Client: What surface does this binder cover?

Consultant: A largely hydrophobic patch, edged with charged residues, on the immunity protein Imm1 from Actinomycetes. All the structures here, and all verdicts on binding, are computed rather than measured.

Client: The target sequence is: MQALSSGEDVMWTAGGAWRADGEDLADGEVDAWLGGISAALNDCGVELHLATVTGPFDEDSAGYALAVNGTPRYLYMYAADEPKVPATEDPWMECSIAPAAEVNRLLEVAGSSRRLALFWPGGNDGFSVLGEESVLRRAGERGLTSGSWDCVIP

The 65-residue starting minibinder is: SIEEAIKFLEDMLKKSKGFSEEEIEKILKLARKRYKNGKISEGDHKYDAIAIILEYLEKEEKKKQ

Co-folded model of the target and the binder:
């Protein structure tokens, strides 16, 4: 079994995909994931600044919160009646989708034709691909966004 | 092995139902070429499969231009 860090480049062809395992992201690795993409985003006109507001396992933490370019938000919060139990049913999915959607908003503002797509978001085998939007949407038209292929462009 | 990776890719393409048999043949041919010239991802063929499919789609898009 191979243990890979979030944000590790996973394609044998040069840079364009990064690991985004839903469990690892929900355990506090979203900053590492986006940090791994940061150089590629800079090449697309997005200067990424990340700060962890509160880690999920910090003492007295209310959940997991991250600031992307100065905008803090909770990726998830803990249930009021059960400390360290996420209030949401799917924190793995939320820690994948929301950060990628913010990255895509920044790419759009920067005028880039590239987007971050998520394959198997929230899953143990999830990863992200930064690619030309037209190619990624063609992949979706061919069925990569349905069935056992689970791809979204948030 | 290369044959395991090719089988995985073929199965992925068939499950999608978005690729004709002719297209699947072209994609598998591209995959065999890439594997002869590069390393196979250890323990998980899905990353290689997605990379190859996206390369095929990018090439097909450029042909229409």
């Amino acid at each position: 079994m191979q243990a890979l860090s979030s944000g590790e480049d996973v394609m044998w062809t040069a840079g364009g995909a990064w690991r985004a395992d839903g469990e690892d992201l929900a355990d506090g690795e979203v900053d590492a994931w986006l940090g791994g993409i940061s150089a590629a985003l800079n090449d697309c006109g997005v200067e990424l600044h990340l700060a962890t507001v509160t880690g999920p396992f910090d003492e007295d933490s209310a959940g997991y919160a991250l600031a992307v370019n100065g905008t803090p938000r909770y990726l998830y919060m803990y249930a009021a009646d059960e400390p360290k139990v996420p209030a949401t049913e799917d924190p793995w999915m939320e820690c994948s989708i929301a950060p990628a959607a913010e990255v895509n908003r920044l790419l759009e503002v920067a005028g880039s034709s590239r987007r971050l797509a998520l394959f198997w978001p929230g899953g143990n085998d999830g990863f992200s691909v930064l690619g030309e939007e037209s190619v990624l949407r063609r992949a979706g038209e061919r069925g990569l966004t349905s069935g056992s292929w689970d791809c979204v462009i948030p | 092995s290369i044959e395991e990776a090719i089988k995985f890719l073929e199965d992925m393409l068939k499950k999608s139902k978005g690729f004709s048999e002719e297209e699947i043949e072209k994609i598998l041919k591209l995959a065999r070429k890439r594997y002869k010239n590069g390393k196979i991802s250890e323990g998980d063929h899905k990353y290689d499969a997605i990379a190859i499919i996206l390369e095929y789609l990018e090439k097909e898009e450029k042909k229409k231009q």

What does the first trial, E23->D + K46->E, do to the binder?

Consultant: Binder E23 forms a salt bridge with target R142, while K46 lies against target W120 and pairs with D125. The variant is predicted to bind worse. D23 keeps its bridge, but E46 leaves both partners for target W149. An acid near D125 is plausibly unwelcome.

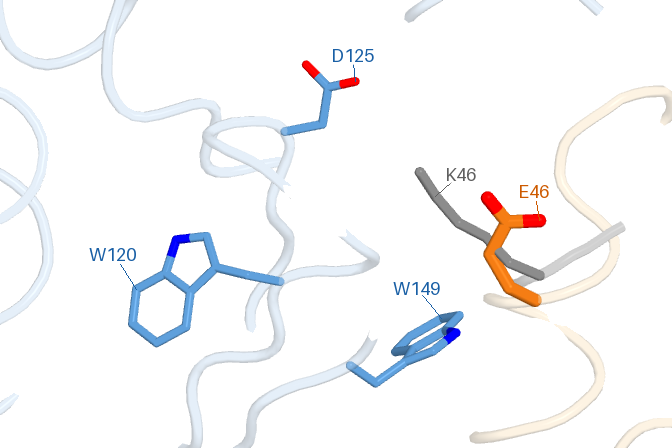
K46->E beside target W120, D125 and W149, with the old side chain gray, the new one orange and target residues blue. Dashes in these pictures mark polar contacts in a single prediction; the text goes by what most predictions agree on, which may be fewer bonds.

Client: And F19->L + K46->N + I52->E + E58->D?

Consultant: Besides K46's contacts, F19, I52 and E58 touch target R142, W12 and V135, respectively. Computed binding goes down. The binder shifts: L19 meets target L144, N46 meets P121, E52 has no lasting partner and D58 stays on V135. Losing the positive charge at 46 may contribute.

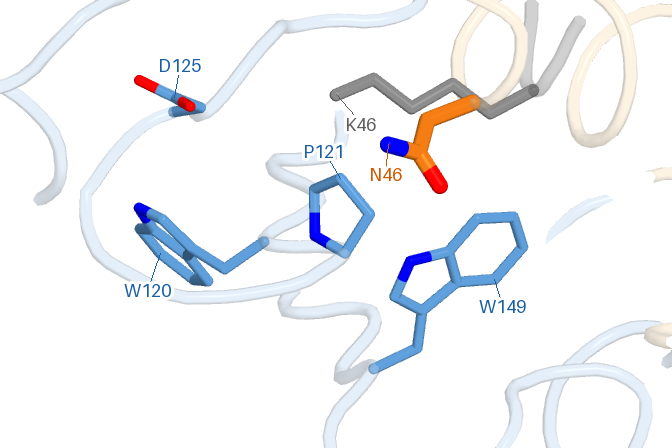
K46->N with target W120, P121, D125 and W149.

Client: What about K39->M + E61->N?

Consultant: Loop residue K39 grazes target W12, and E61, in helix 3, bonds to target S134 and R138. Predicted binding is about the same. M39 rests on W12, while N61 keeps the S134 hydrogen bond and touches target V135. The lost salt bridge to R138 seems dispensable or compensated.

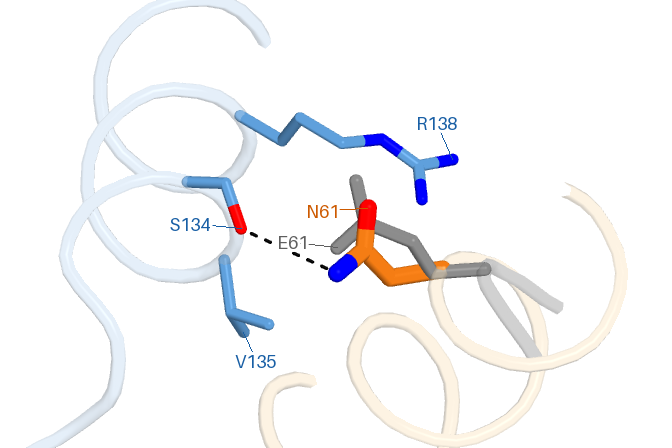
E61->N with target S134, V135 and R138.

Client: How does S41->M + L57->D fare?

Consultant: S41 brushes target V10, and L57, in helix 3, sits against target R138 and A139. This pair is predicted to bind worse. M41 reaches target L4 and V10, and D57 pairs with R142, but that charge pair probably cannot replace leucine's packing.

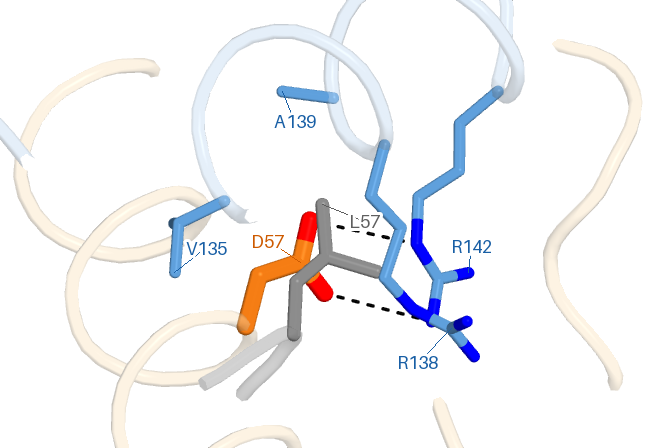
L57->D with target R138, A139 and R142.

Client: And I52->V + E61->P?

Consultant: I52 contacts target W12, and E61 holds S134 and R138. Computed binding changes little. Neither new residue keeps a steady contact, but the binder shifts and its A51 picks up W12, which may offset the losses.

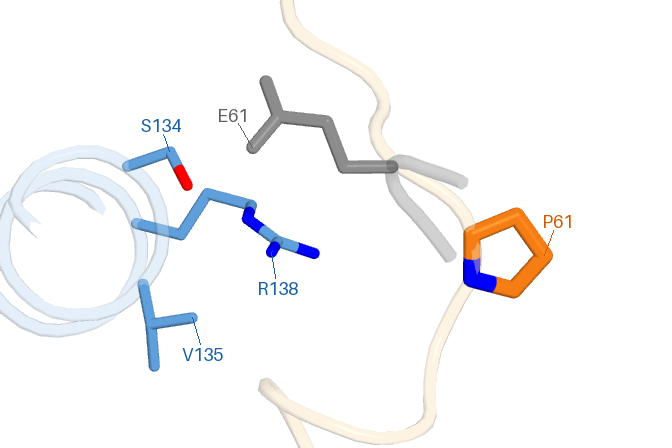
E61->P near target S134, V135 and R138.

Client: What happens with K46->R + K64->I?

Consultant: K46 engages target W120 and D125, while K64 sits near the similarly charged target R138. Predicted binding holds level. I64 makes no stable contact. R46 gives up the salt bridge, hydrogen-bonds to the backbone of target P121 and touches W149. A long, positive side chain may matter more here than one particular pairing.

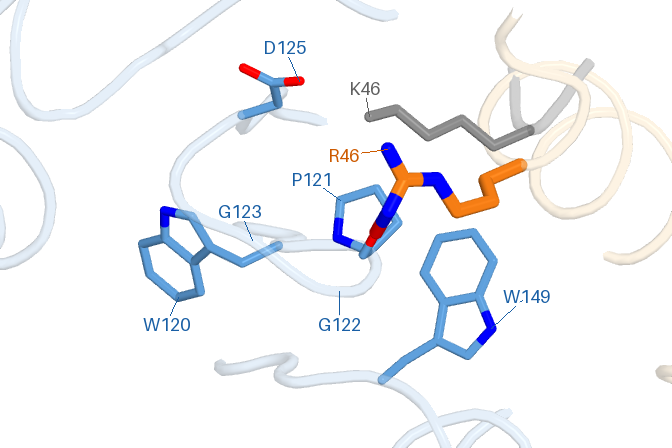
K46->R with target W120, P121, D125 and W149.

Client: And R34->K + I52->P?

Consultant: Both original residues lean on target W12. The prediction is essentially unchanged, so the start remains the working design. K34 moves to target T13 and P52 has no steady partner, suggesting that these W12 contacts contribute little.

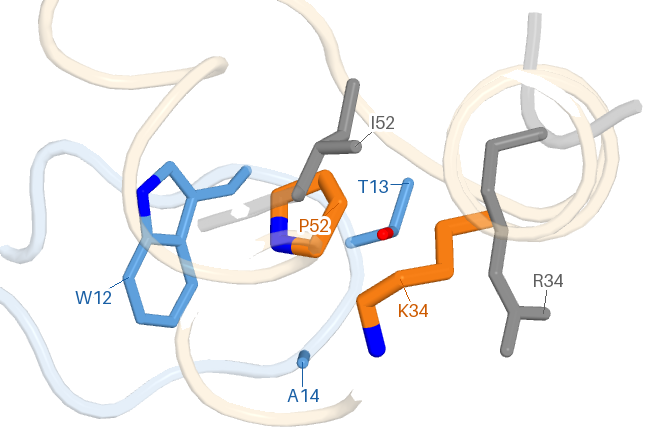
R34->K + I52->P near target W12, T13 and A14.

Client: What of F19->L + I50->T + E58->D + E61->D?

Consultant: I50, in helix 3, nestles among target M11, F119, W120, F127 and W149. F19 touches target R142, E58 touches V135, and E61 holds S134 and R138. Computed binding drops. T50 loses M11 and W120, L19 stays on R142, D58 only grazes V135 and D61 keeps just R138. A hydroxyl among aromatic rings is a likely cost, though it is not isolated.

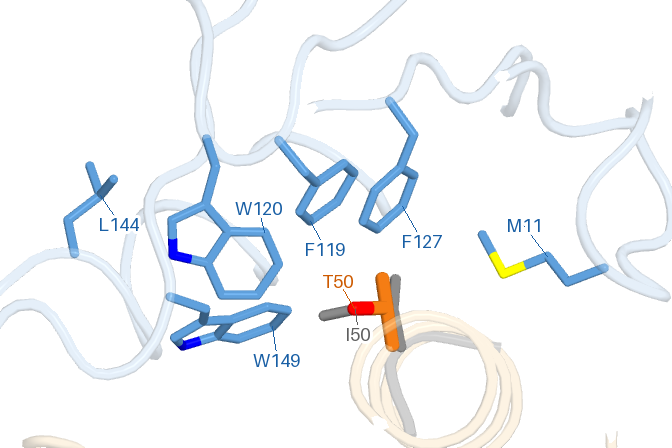
I50->T among target M11, F119, W120, F127 and W149.

Client: How about K15->E + Y47->M?

Consultant: K15, in helix 1, skims target S148, and Y47, in helix 3, contacts target V10 and F127. The variant is predicted to bind better and becomes the working design. E15 hydrogen-bonds to S148, and M47 fits against target A17 and F127, while binder R34 leaves W12. The new bond, methionine's flexible hydrophobic chain, or both could be responsible.

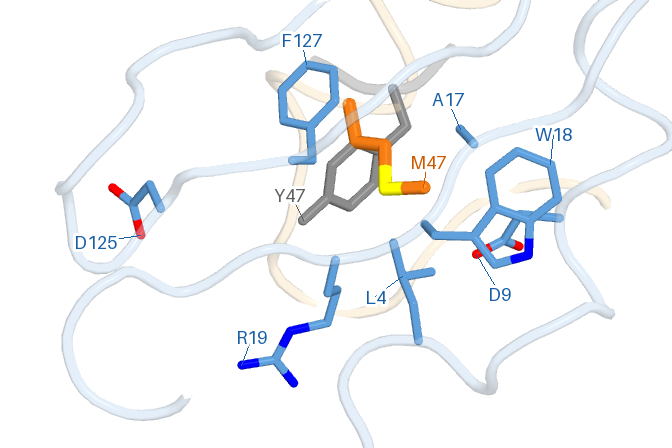
Y47->M with target L4, A17 and F127.

Client: And E58->L + E61->D?

Consultant: E58 lies on target V135, and E61 bonds to S134 and R138. Computed binding goes down. L58 still touches V135, and D61 keeps only the salt bridge to R138. Since proline is tolerated at 61, losing the acid at 58 may be the greater cost.

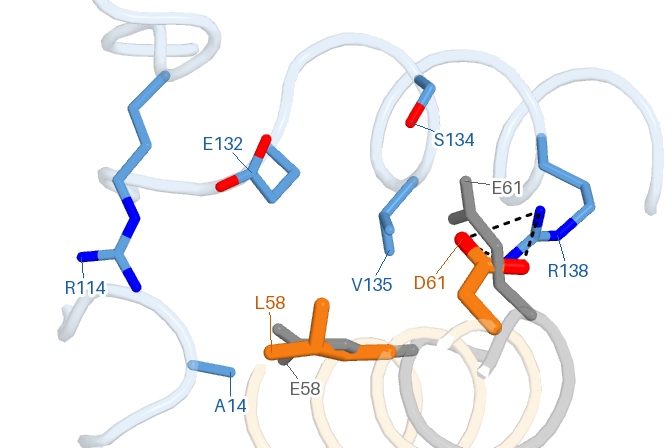
E58->L + E61->D with target S134, V135 and R138.

Client: What does E15->N + K39->A do?

Consultant: E15 bonds to target S148, and K39 now brushes target M11. Predicted binding stays about level, and neither substitution is kept. Neither new residue holds a contact, so the S148 bond appears not to be essential.

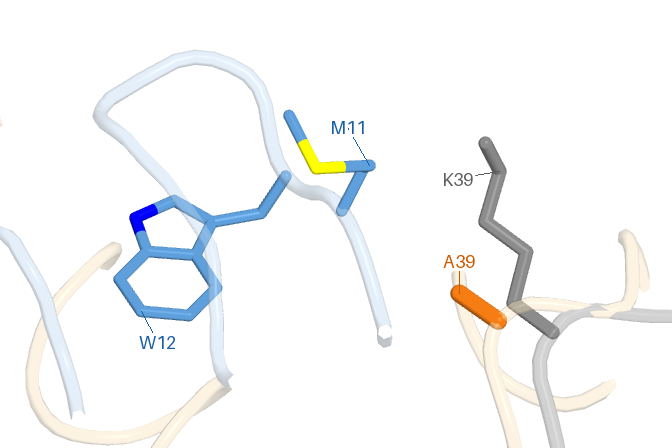
K39->A near target M11 and W12.

Client: And E23->Q + E42->Q + L54->W + E58->W?

Consultant: E23 pairs with target R142, and E42 grazes the target's N-terminus. L54 sits against target V129 and L136, and E58 against V135. This design is predicted to bind far worse. It cannot be placed reliably, so its contacts are unknown. Two tryptophans on one helical face may crowd the interface, and Q23 cannot form a salt bridge.

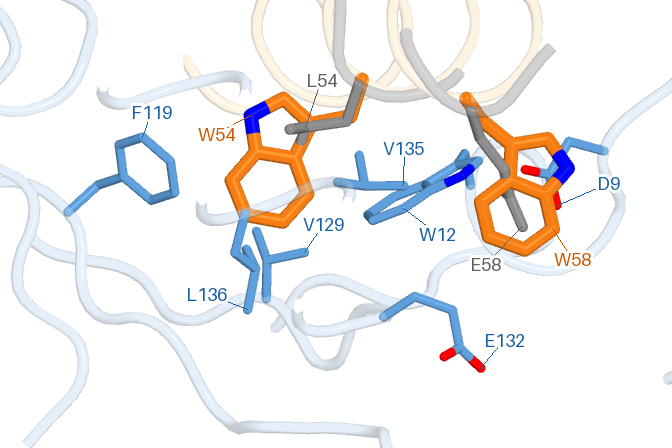
L54->W + E58->W with target V129, V135 and L136.

Client: How does D44->Q + E61->K fare?

Consultant: Loop residue D44 skims target L4, while E61 engages S134 and R138. Computed binding falls. Q44 rests on L4, and K61 keeps only the S134 hydrogen bond. Binder L57 also loses R138. Lysine may be repelled by that arginine.

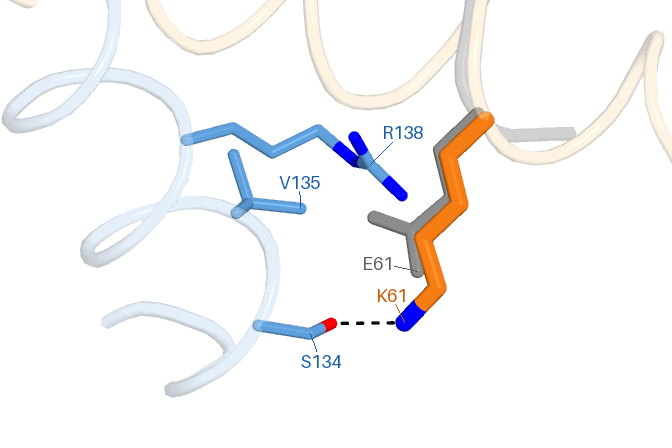
E61->K with target S134, V135 and R138.

Client: What about K14->R + I50->V + E58->D + E61->I?

Consultant: K14 has no steady partner. I50 contacts target F119, F127 and W149, E58 touches V135, and E61 holds S134 and R138. Computed binding goes up, and all four substitutions enter the working design. R14 stays free, V50 keeps F119 and F127, D58 keeps V135, and I61 lies across V135 and R138. The binder shifts, bringing its M12 onto target W120, its R34 into a salt bridge with D9 and its L54 from V129 to V135. Hydrophobic packing at 61 or the altered seating could explain the gain.

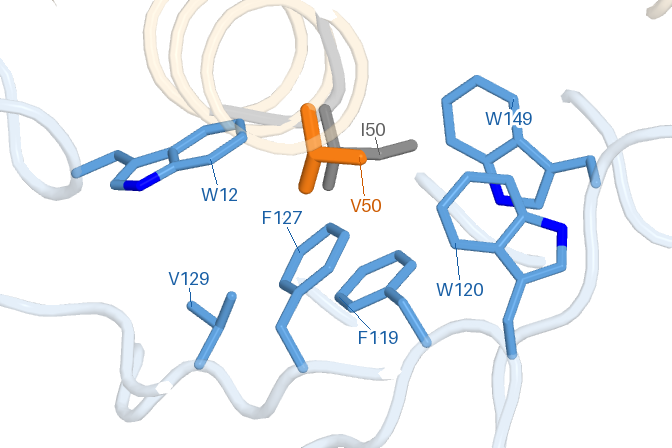
I50->V among target F119, W120, F127 and W149.

Client: And I40->V + D48->S?

Consultant: Neither residue has a lasting target partner now. Predicted binding is unmoved. The replacements also stay clear of the target, which is probably why.

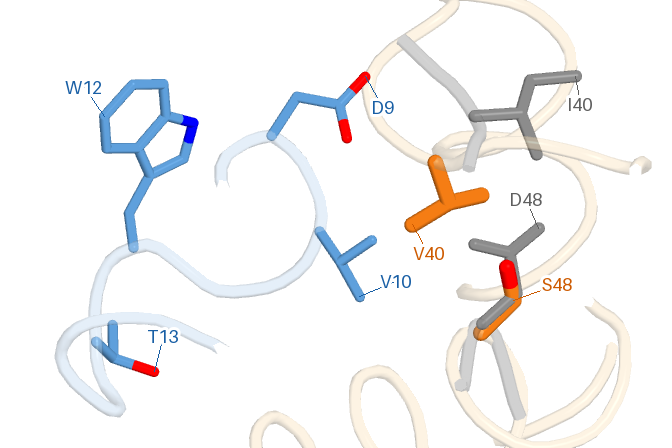
I40->V + D48->S near target D9, V10, W12 and T13.

Client: What happens with V50->A + L57->R?

Consultant: V50 contacts target F119 and F127, and L57 lies against target R138, A139 and R142. Computed binding goes down sharply, and no dependable placement emerges. Alanine may underfill the aromatic pocket, while R57 would face two target arginines.

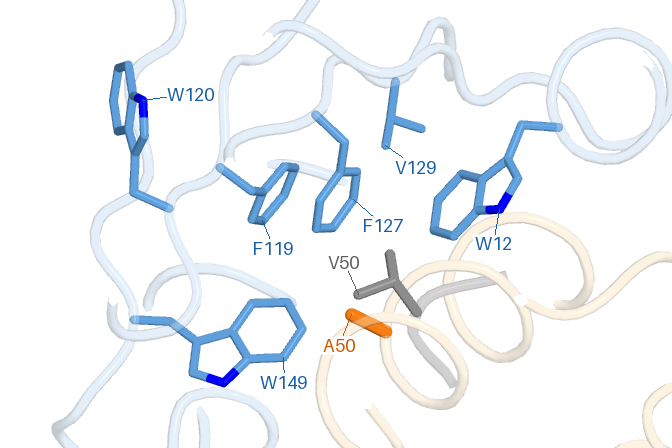
V50->A with target F119, W120, F127 and W149.

Client: And R34->T + D58->L?

Consultant: R34, in helix 2, pairs with target D9, and D58 touches target V135. The variant is predicted to bind far worse. T34 meets target W12, and L58 spans V135 and A139. The binder shifts toward target P121, and its M12 and E15 lose their partners. The broken salt bridge and the displacement may both count, and leucine at 58 again accompanies a decline.

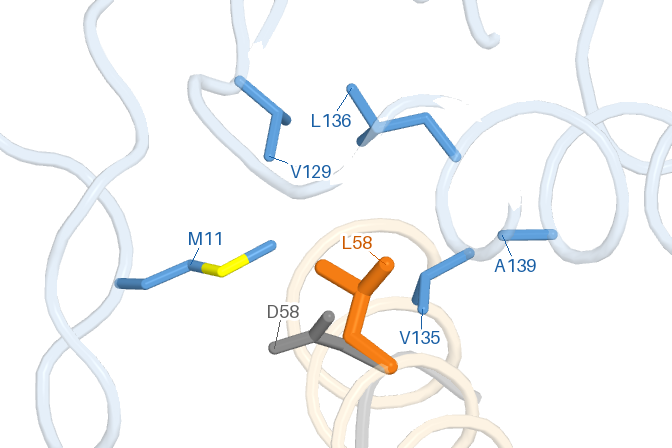
D58->L, with the old binder overlaid on the new pose, beside target V135, L136 and A139.

Client: What about M12->I + K39->A?

Consultant: Binder M12, in helix 1, rests on target W120 and W149, while K39 has no stable contact. This variant is predicted to bind better, and both substitutions are kept. I12 only skims target L144, S148 and W149, A39 settles against target M11, and L57 leaves R142. The contacts do not clearly explain the gain, especially as K39->A is also part of an earlier neutral trial.

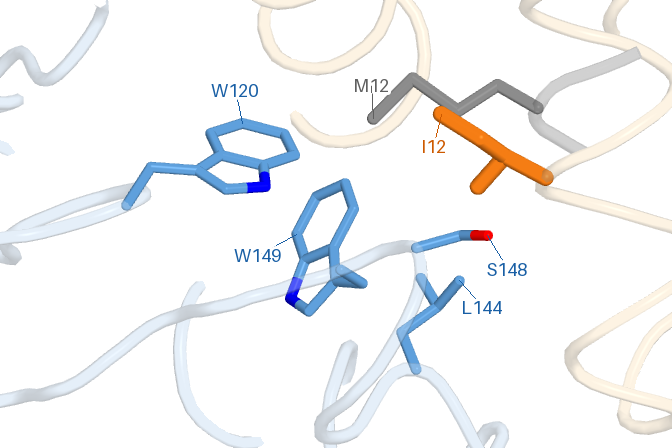
M12->I with target W120, L144, S148 and W149.

Client: Which design comes out best overall?

Consultant: That last one, which is predicted to bind far better than the start, with a confidently modelled interface. It carries M12->I + K14->R + K15->E + K39->A + Y47->M + I50->V + E58->D + E61->I.

Its sequence is: SIEEAIKFLEDILRESKGFSEEEIEKILKLARKRYKNGAISEGDHKMDAVAIILEYLDKEIKKKQ

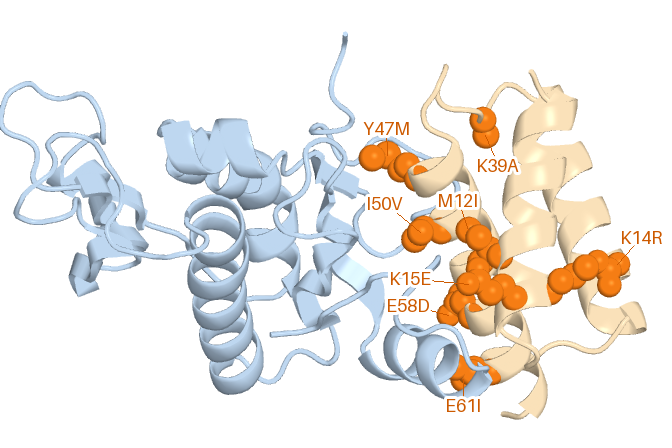
The final complex, with the target pale blue, the binder pale orange and side chains that differ from the start as orange spheres.

Client: So what does this target want from a binder?

Consultant: The predictions favor a helix presenting moderately sized hydrophobic side chains. Methionine at 47 covers target L4, A17 and F127, and valine or isoleucine at 50 fills the aromatic pocket. Binder I53 meets target L144 and W149, while L54, L57 and I61 follow the target helix from V135 to A139.

Around that core, they favor complementary charge: a long, positive residue at 46 near target D125, and acids at 23, 44 and 60 facing the target's arginines. An acid also seems preferred at 58, though its contacts do not show why.

They disfavor polar or tiny residues at 50, either charge at 57, glutamate or asparagine at 46, lysine at 61, leucine at 58, and paired tryptophans at 54 and 58. Every trial combines substitutions, so each preference remains an inference.